# Designing a nanobody against a bacterial lipoyl-binding domain

A lysine set in a loop between two methionines is the most distinctive residue of this site on a bacterial lipoyl-binding domain-containing protein. The strands and loops around it mix prolines and other nonpolar residues with glutamates.

Target sequence: MAIVEIPAPMTGSIKELLVAVGDSVTEGQELLFLESMKMEIPVESPSAGTITEILVEPPQPVDEGALLIRLEA

Starting binder, a 119-residue nanobody (VHH): DVQLVESGGGLVQAGGSLRLSCAASGFKFSNSSMYWGRQAPGKGREWVSGIFGRRGRLAYASSVKGRFTISRDNAKNTLYLQMNNLKPEDTALYYCAKISIDPDYRLYWGQGTQVTVSS

Predicted starting complex, target first:
């Protein structure tokens, strides 16, 4: 099994979570919206898998590189 | 190796139009989220527009909505920004950017193309 870690692609704040722990996801599926400079940016899954951890909640500020989600592929 | 090369900038009178291009390589273009940003003299960088995911959801900053159109041509691996009804406050260095699932989860910027709008 492989653990996939999904970091924030840029500094911003968490706007909306679209998935929950235990959800199955596909490659490219939108997992959450990050707000940066007044634009909502989707953060997408790099692979199919199952969400194992969600480490953030809205409205949480995050720095670029902060870990957001772990999934098991 | 991710590369983003912007072109199409220049000097234009207020009310005019320009089309910016961003030639992309080194990643799977057709499903990537891509963005245009800009930095005006003496100001911080701001996002202008984005095209997101394989469905191509579009977003625009309020200051450009209705005047700018983002698009992409997957066959040419090229992102575009059509800028109409340009204003002096649109003067900036315009960057394309991408957030890559491939090869890594990092933000990549191009070198930028200068847009100057005279009054």
């Amino acid at each position: 099994m492989a653990i996939v870690e999904i970091p924030a692609p840029m500094t911003g704040s968490i706007k909306e979570l679209l998935v929950a722990v235990g959800d199955s996801v596909t490659e490219g599926q939108e997992l959450l919206f990050l707000e940066s400079m007044k634009m909502e940016i989707p953060v997408e899954s790099p692979s199919a898998g199952t969400i194992t951890e969600i480490l953030v909640e809205p409205p949480q500020p995050v720095d670029e590189g902060a870990l957001l989600i772990r999934l098991e592929a | 190796d991710v590369q983003l090369v912007e072109s199409g900038g220049g000097l234009v009178q207020a009310g005019g139009s320009l089309r910016l291009s961003c030639a992309a390589s080194g990643f799977k273009f057709s499903n990537s989220s891509m963005y245009w940003g800009r930095q005006a003299p003496g100001k911080g960088r701001e996002w202008v527009s984005g095209i997101f995911g394989r469905r191509g959801r579009l977003a625009y900053a309020s200051s450009v909505k209705g005047r700018f159109t983002i698009s992409r041509d997957n066959a040419k691996n090229t992102l575009y920004l059509q800028m109409n009804n340009l204003k002096p406050e649109d003067t900036a260095l315009y960057y394309c950017a991408k957030i890559s699932i491939d090869p890594d989860y990092r933000l990549y910027w191009g070198q930028g193309t200068q847009v100057t709008v005279s009054s």

Numbering runs sequentially along each chain and follows no antibody scheme. Every structure and binding outcome here is predicted from a modeled interface, not measured. Each mutant is made from the best design so far, called the incumbent, and compared with it. All substitutions are in the binder.

## 1. Y105S

Y105S trims a CDR3 tyrosine to serine. The starting design has no dependable placement on the target, so its contacts are unknown. The mutant is predicted to bind worse. Its placement is also uncertain, and the starting design stays the incumbent.

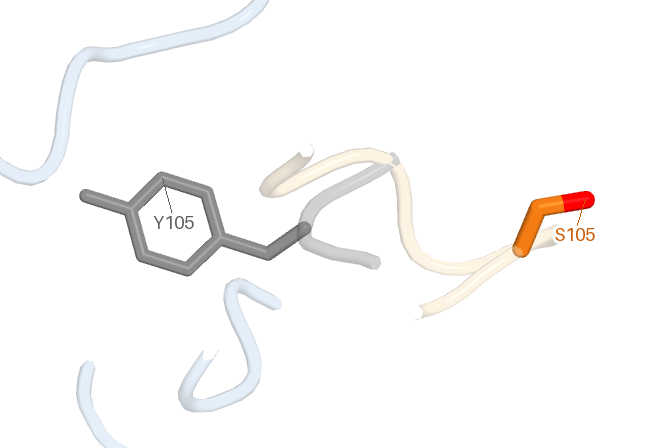
Y105S, with the old binder laid onto the new pose, shows the old side chain in gray and the new in orange; target residues, blue in other close-ups, are too distant to appear. The close-ups each come from a single predicted structure, whose polar contacts are dashed; the description keeps to bonds found in a majority of the models.

## 2. Y105R

Consider Y105R, which puts a long, positive side chain in place of the same tyrosine. Predicted affinity is lowered relative to the incumbent. No reliable pose emerges to explain why.

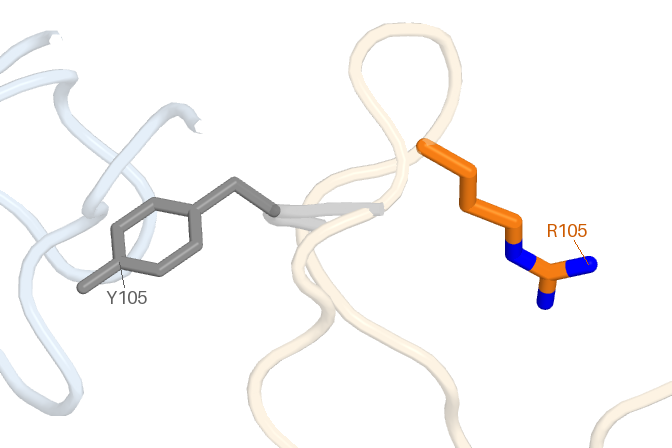
Y105R, with the old binder laid onto the new pose and no target residue near enough to draw.

## 3. Y35R

Y35R trades an aromatic ring in CDR1 for a flexible, charged side chain. In the model, this makes the nanobody a poorer binder than the incumbent. Neither residue can be assigned target partners.

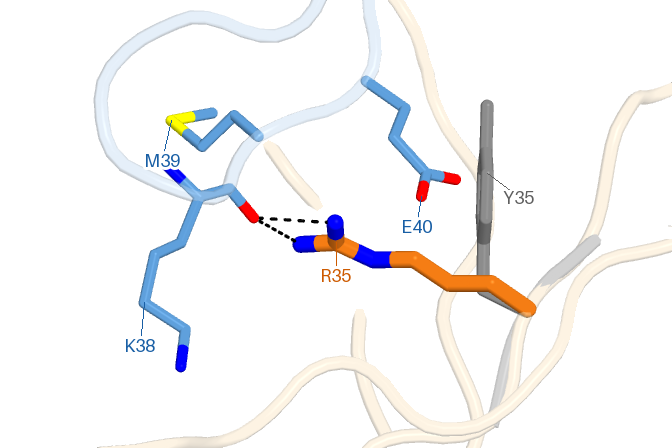
Y35R near target K38, M39 and E40, with the old binder laid onto the new pose.

## 4. F52V+R57V+L107F

This mutant places two small, branched valines in CDR2 and enlarges a CDR3 leucine to phenylalanine. It is predicted to bind more weakly than the incumbent. The pose stays unresolved, and no single substitution can be blamed.

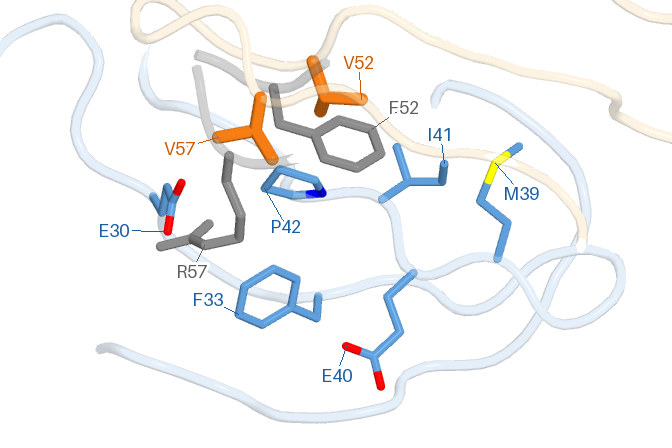
F52V and R57V with target E30, F33 and M39 through P42.

## 5. R57Q

R57Q removes a positive charge from CDR2 while keeping a polar side chain. Against the target, it makes for a worse predicted binder, again without trustworthy contacts to interpret.

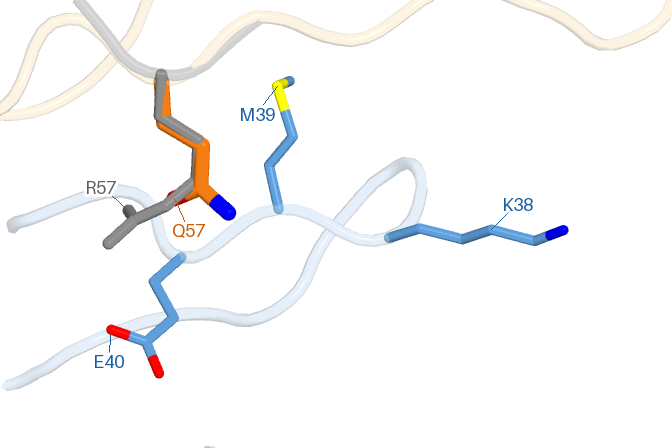
R57Q near target K38, M39 and E40, with the old binder overlaid on the new pose.

## 6. L107Y

L107Y replaces the aliphatic CDR3 leucine with a larger, hydroxyl-bearing ring. As a result, computed affinity drops. Where the binder sits remains unclear.

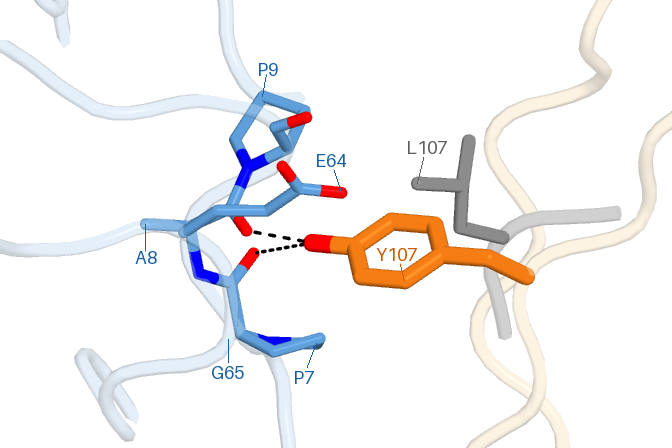
L107Y near target P7, A8, P9, E64 and G65, with the old binder overlaid on the new pose.

## 7. R57T+A59L+Y105I

In CDR2, an arginine shortens to threonine and an alanine grows to leucine, while the CDR3 tyrosine becomes isoleucine. For this mutant, the modeled interface is weaker. Its geometry is too uncertain to suggest a cause.

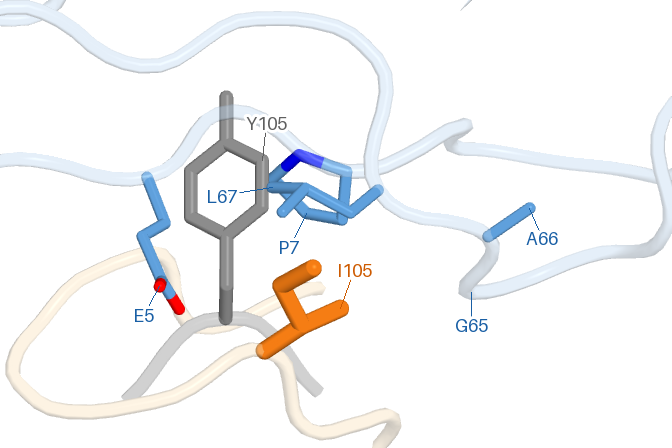
Y105I near target E5, P7 and G65 through L67, with the old binder laid onto the new pose.

## 8. I101W+Y105M+L107F

Consider I101W+Y105M+L107F, which loads CDR3 with large hydrophobic side chains. Predicted affinity is lowered. The added bulk brings no settled pose, and the starting design is still the incumbent.

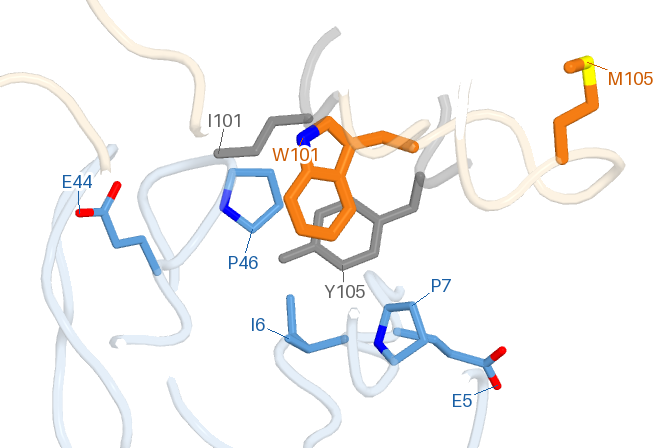
I101W and Y105M near target E5, I6, P7, E44 and P46, with the old binder laid onto the new pose.

## 9. D102G+Y105S+L107V

These substitutions shrink three CDR3 side chains, whose partners are unknown, and remove a negative charge. They make the nanobody a far better predicted binder, and the mutant becomes the incumbent.

The binder now has a defined pose. Its S105 hydrogen-bonds to the backbone of target P7 and rests against P7 and P9. Binder G102 grazes target E5, P7 and P46, while binder V107 brushes target P9 and M10.

A slimmer, more flexible loop plausibly fits this proline-rich surface, and losing the aspartate may ease repulsion from target E5. Y105S alone is unfavorable in mutant 1, so the gain needs at least one of the other substitutions and can be credited only to the set.

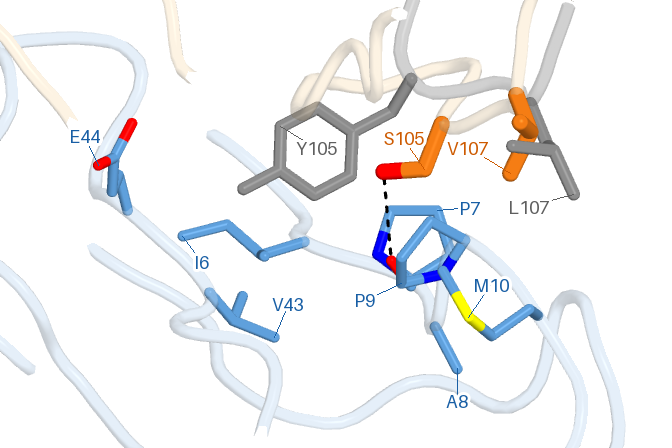
Y105S and L107V with target I6 through M10, V43 and E44.

## 10. F52T

F52T puts a small polar residue in place of a CDR2 ring that lies against target P42. The mutant is predicted to bind more strongly than the incumbent and replaces it.

T52 keeps the contact with P42, and nearby binder R54 gains a salt bridge to target E27. Removing the ring may let CDR2 settle into a position that allows this pairing.

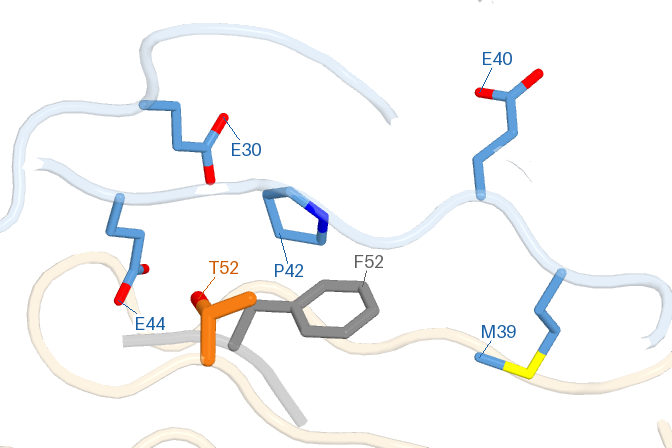
F52T with target E30, M39, E40, P42 and E44.

## 11. Y35F

Y35F removes the hydroxyl from a CDR1 tyrosine that sits against target M39 and I41. This makes for a worse binder in the model, so Y35 stays.

Phenylalanine touches the same residues. The hydroxyl appears to matter, but the contacts do not show how.

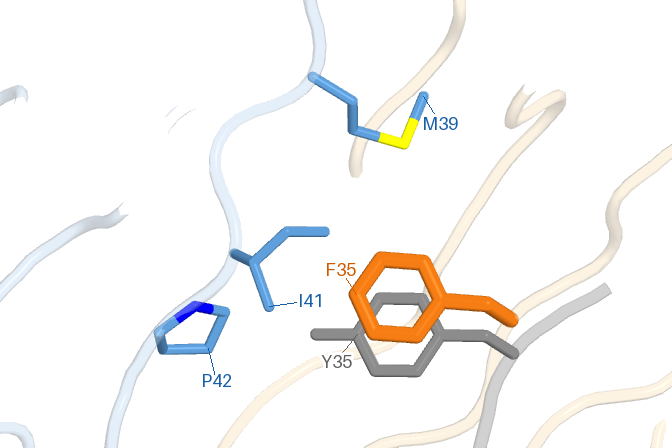
Y35F with target M39, I41 and P42.

## 12. T52D+P103D+S105A

This mutant adds an aspartate to each of CDR2 and CDR3 and removes the S105 hydroxyl. In the incumbent, T52 touches target P42, P103 skims target E5 and P7, and S105 hydrogen-bonds to the P7 backbone. Much predicted affinity is lost, and the mutant is dropped.

D52 lies near the like charges of target E30 and E44, and D103 finds no lasting partner. A105 still touches target P7 and P9 but lacks the hydrogen bond. Binder I101 gains contact with target E44, while framework W47 loses its hydrogen bond to target S36. Repulsion and lost hydrogen bonds are both likely costs, though their shares cannot be separated.

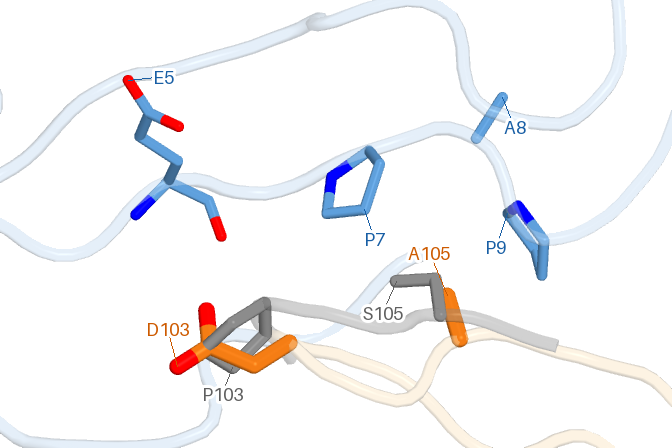
S105A and P103D with target E5, P7, A8 and P9.

## 13. I101L

I101L moves the branch point of a CDR3 side chain that nestles against target P9 and V43. The resulting interface is predicted to be weaker, and the incumbent stands.

Leucine keeps both partners and also reaches target E44, so lost contacts do not explain the result. Its shape may simply fit less well.

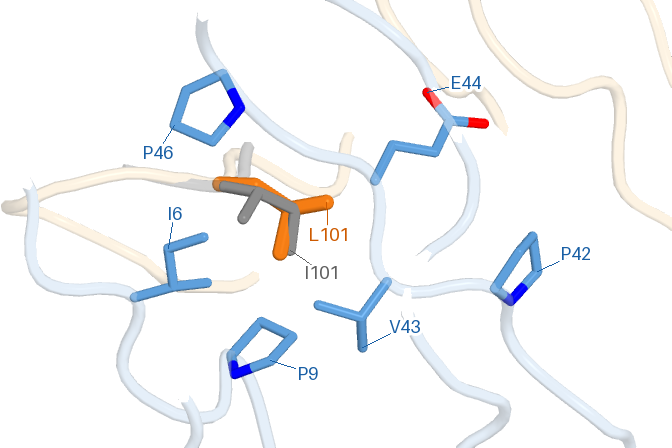
I101L with target I6, P9, P42, V43, E44 and P46.

## 14. S105I

Consider S105I, which puts a branched hydrophobe where serine touches target P7 and P9 and hydrogen-bonds to the P7 backbone. Predicted affinity falls far below the incumbent's, and S105 is retained.

The mutant can no longer be placed reliably on the target. Isoleucine cannot make a side-chain hydrogen bond, and it is probably too bulky for such a close approach to the target backbone.

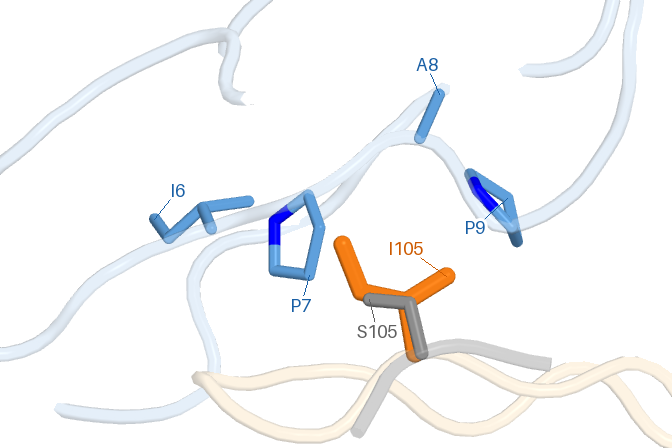
S105I near target I6 through P9, with the mutant laid onto the earlier design's pose.

## 15. I101F

I101F introduces an aromatic ring where the CDR3 isoleucine meets target P9 and V43. It makes the nanobody a better predicted binder and is carried forward.

F101 lies against target P9, V43 and E44. Leucine has the same partners and fares worse, so the benefit probably comes from shape: a broad, flat ring may cover the proline and neighboring nonpolar atoms more fully.

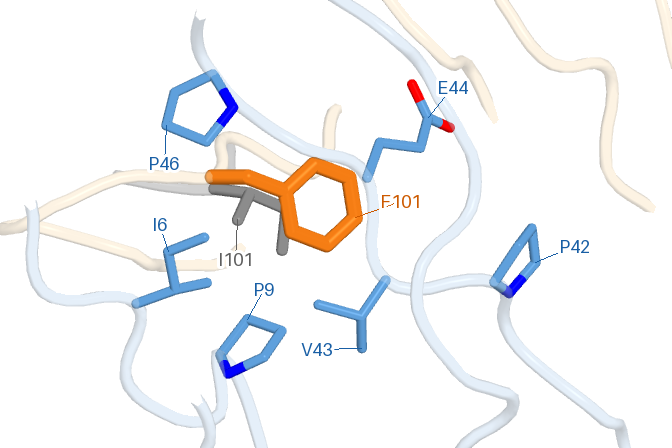
I101F with target I6, P9, P42, V43, E44 and P46.

## 16. F101K

F101K exchanges that ring, with its contacts to target P9, V43 and E44, for a flexible cation. The mutant is predicted to bind far more weakly than the incumbent and is discarded.

K101 forms a salt bridge with target E44 and touches P46, but leaves P9 and V43. The hydrogen bonds from binder W47 to target S36 and from binder S105 to target P7 also disappear. The charge pair apparently cannot replace the nonpolar packing, which may help seat the wider interface.

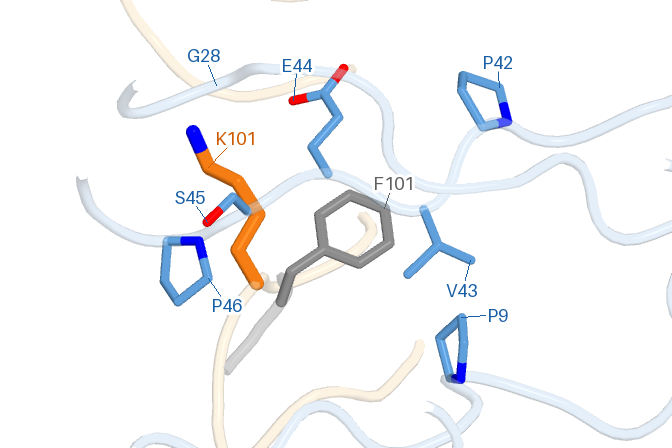
F101K with target P9, G28 and P42 through P46.

## 17. R54I

R54I makes a charged CDR2 position hydrophobic. In the incumbent, the arginine lies along target E27 and G28 and hydrogen-bonds to the E27 backbone. The substitution makes for a better modeled binder, which becomes the incumbent.

I54 stays against E27 and G28 without the hydrogen bond, and framework R45 gains contact with target M37. A compact side chain may pack here at less cost than a flexible arginine, and the distant new contact suggests a small shift of the whole binder.

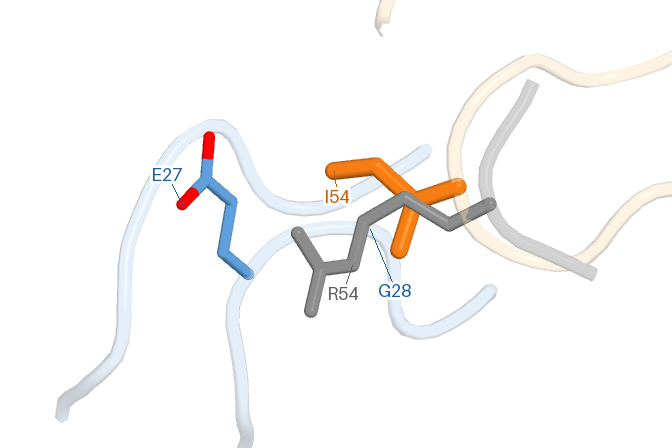
R54I with target E27 and G28.

## 18. Y35F

Y35F now enters a binder carrying F101 and I54, in which the tyrosine still touches target M39 and I41. As a result, some computed affinity is lost, and the incumbent is kept.

F35 preserves those contacts, and binder F101 gains one with target P42, which leaves the loss unexplained. The preference for tyrosine nevertheless holds in both backgrounds.

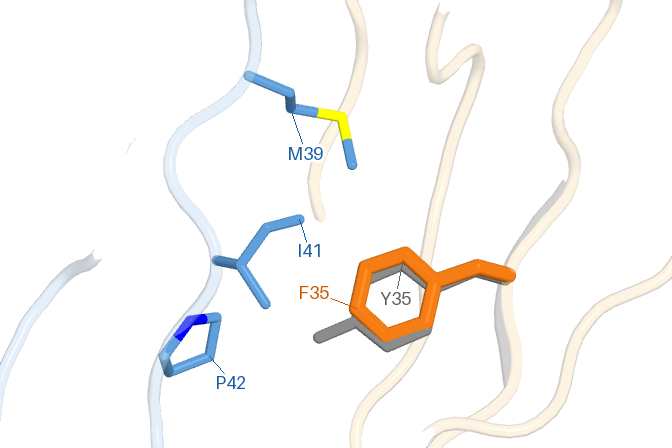
Y35F beside target M39, I41 and P42.

## 19. G50R

G50R adds a long, charged side chain at a CDR2 glycine that only just reaches target M39. This mutant is predicted to bind worse and is not kept.

R50 hydrogen-bonds to the backbone of target E40, and binder F101 picks up target I6. However, binder Y35 loses target M39, binder R45 loses target M37, and the backbone hydrogen bond between binder W47 and M37 breaks. The arginine likely pushes the methionine loop away from the binder, costing more than its own bond returns.

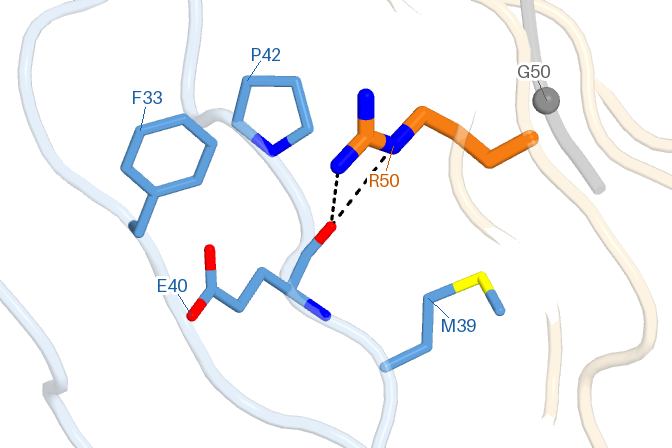
G50R with target F33, M39, E40 and P42.

## The final design

The best design is mutant 17, which carries F52T+R54I+I101F+D102G+Y105S+L107V. It is predicted to bind far better than the starting design, and its interface is modeled with confidence.

Final sequence: DVQLVESGGGLVQAGGSLRLSCAASGFKFSNSSMYWGRQAPGKGREWVSGITGIRGRLAYASSVKGRFTISRDNAKNTLYLQMNNLKPEDTALYYCAKISFGPDSRVYWGQGTQVTVSS

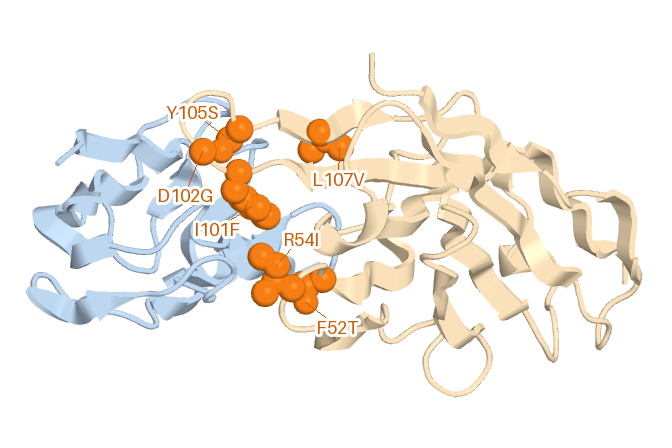
The whole final complex, with the target in pale blue, the binder in pale orange and side chains that differ from the start as orange spheres.

## What this target wants from a binder

Along target P7, P9 and M10, the predictions favor a mostly slim CDR3 with an aromatic anchor. Binder F101 covers target P9, V43 and E44, and does better than the aliphatic or charged alternatives tried. Small, polar S105 reaches the P7 backbone, while binder I99 and V107 meet M10. G102, S105 and V107 earn their place as a group.

Around target K38, the model relies on residues present from the start. Framework W47 spans target M10, S36, M37, M39 and I41, with hydrogen bonds to S36 and the M37 backbone. Binder R45 and W109 touch M37, and binder E46 pairs with K38, though none of these framework positions is tested by substitution. Beside target M39, the predictions favor tyrosine at binder position 35 and keeping glycine at 50.

In CDR2, they favor a small, neutral T52, which ends up against target E44, and a hydrophobic I54 on target E27 and G28. Polar contacts lie nearby: binder R57 pairs with target E30, binder R55 hydrogen-bonds to target T26, and CDR1 S33 hydrogen-bonds to target E44.

The models argue against bulk at binder positions 50 and 105, lysine at 101 and, less certainly, an acid facing target E30 and E44. They also disfavor gaining a salt bridge or hydrogen bond at the expense of packing on target P9 or the methionines flanking K38.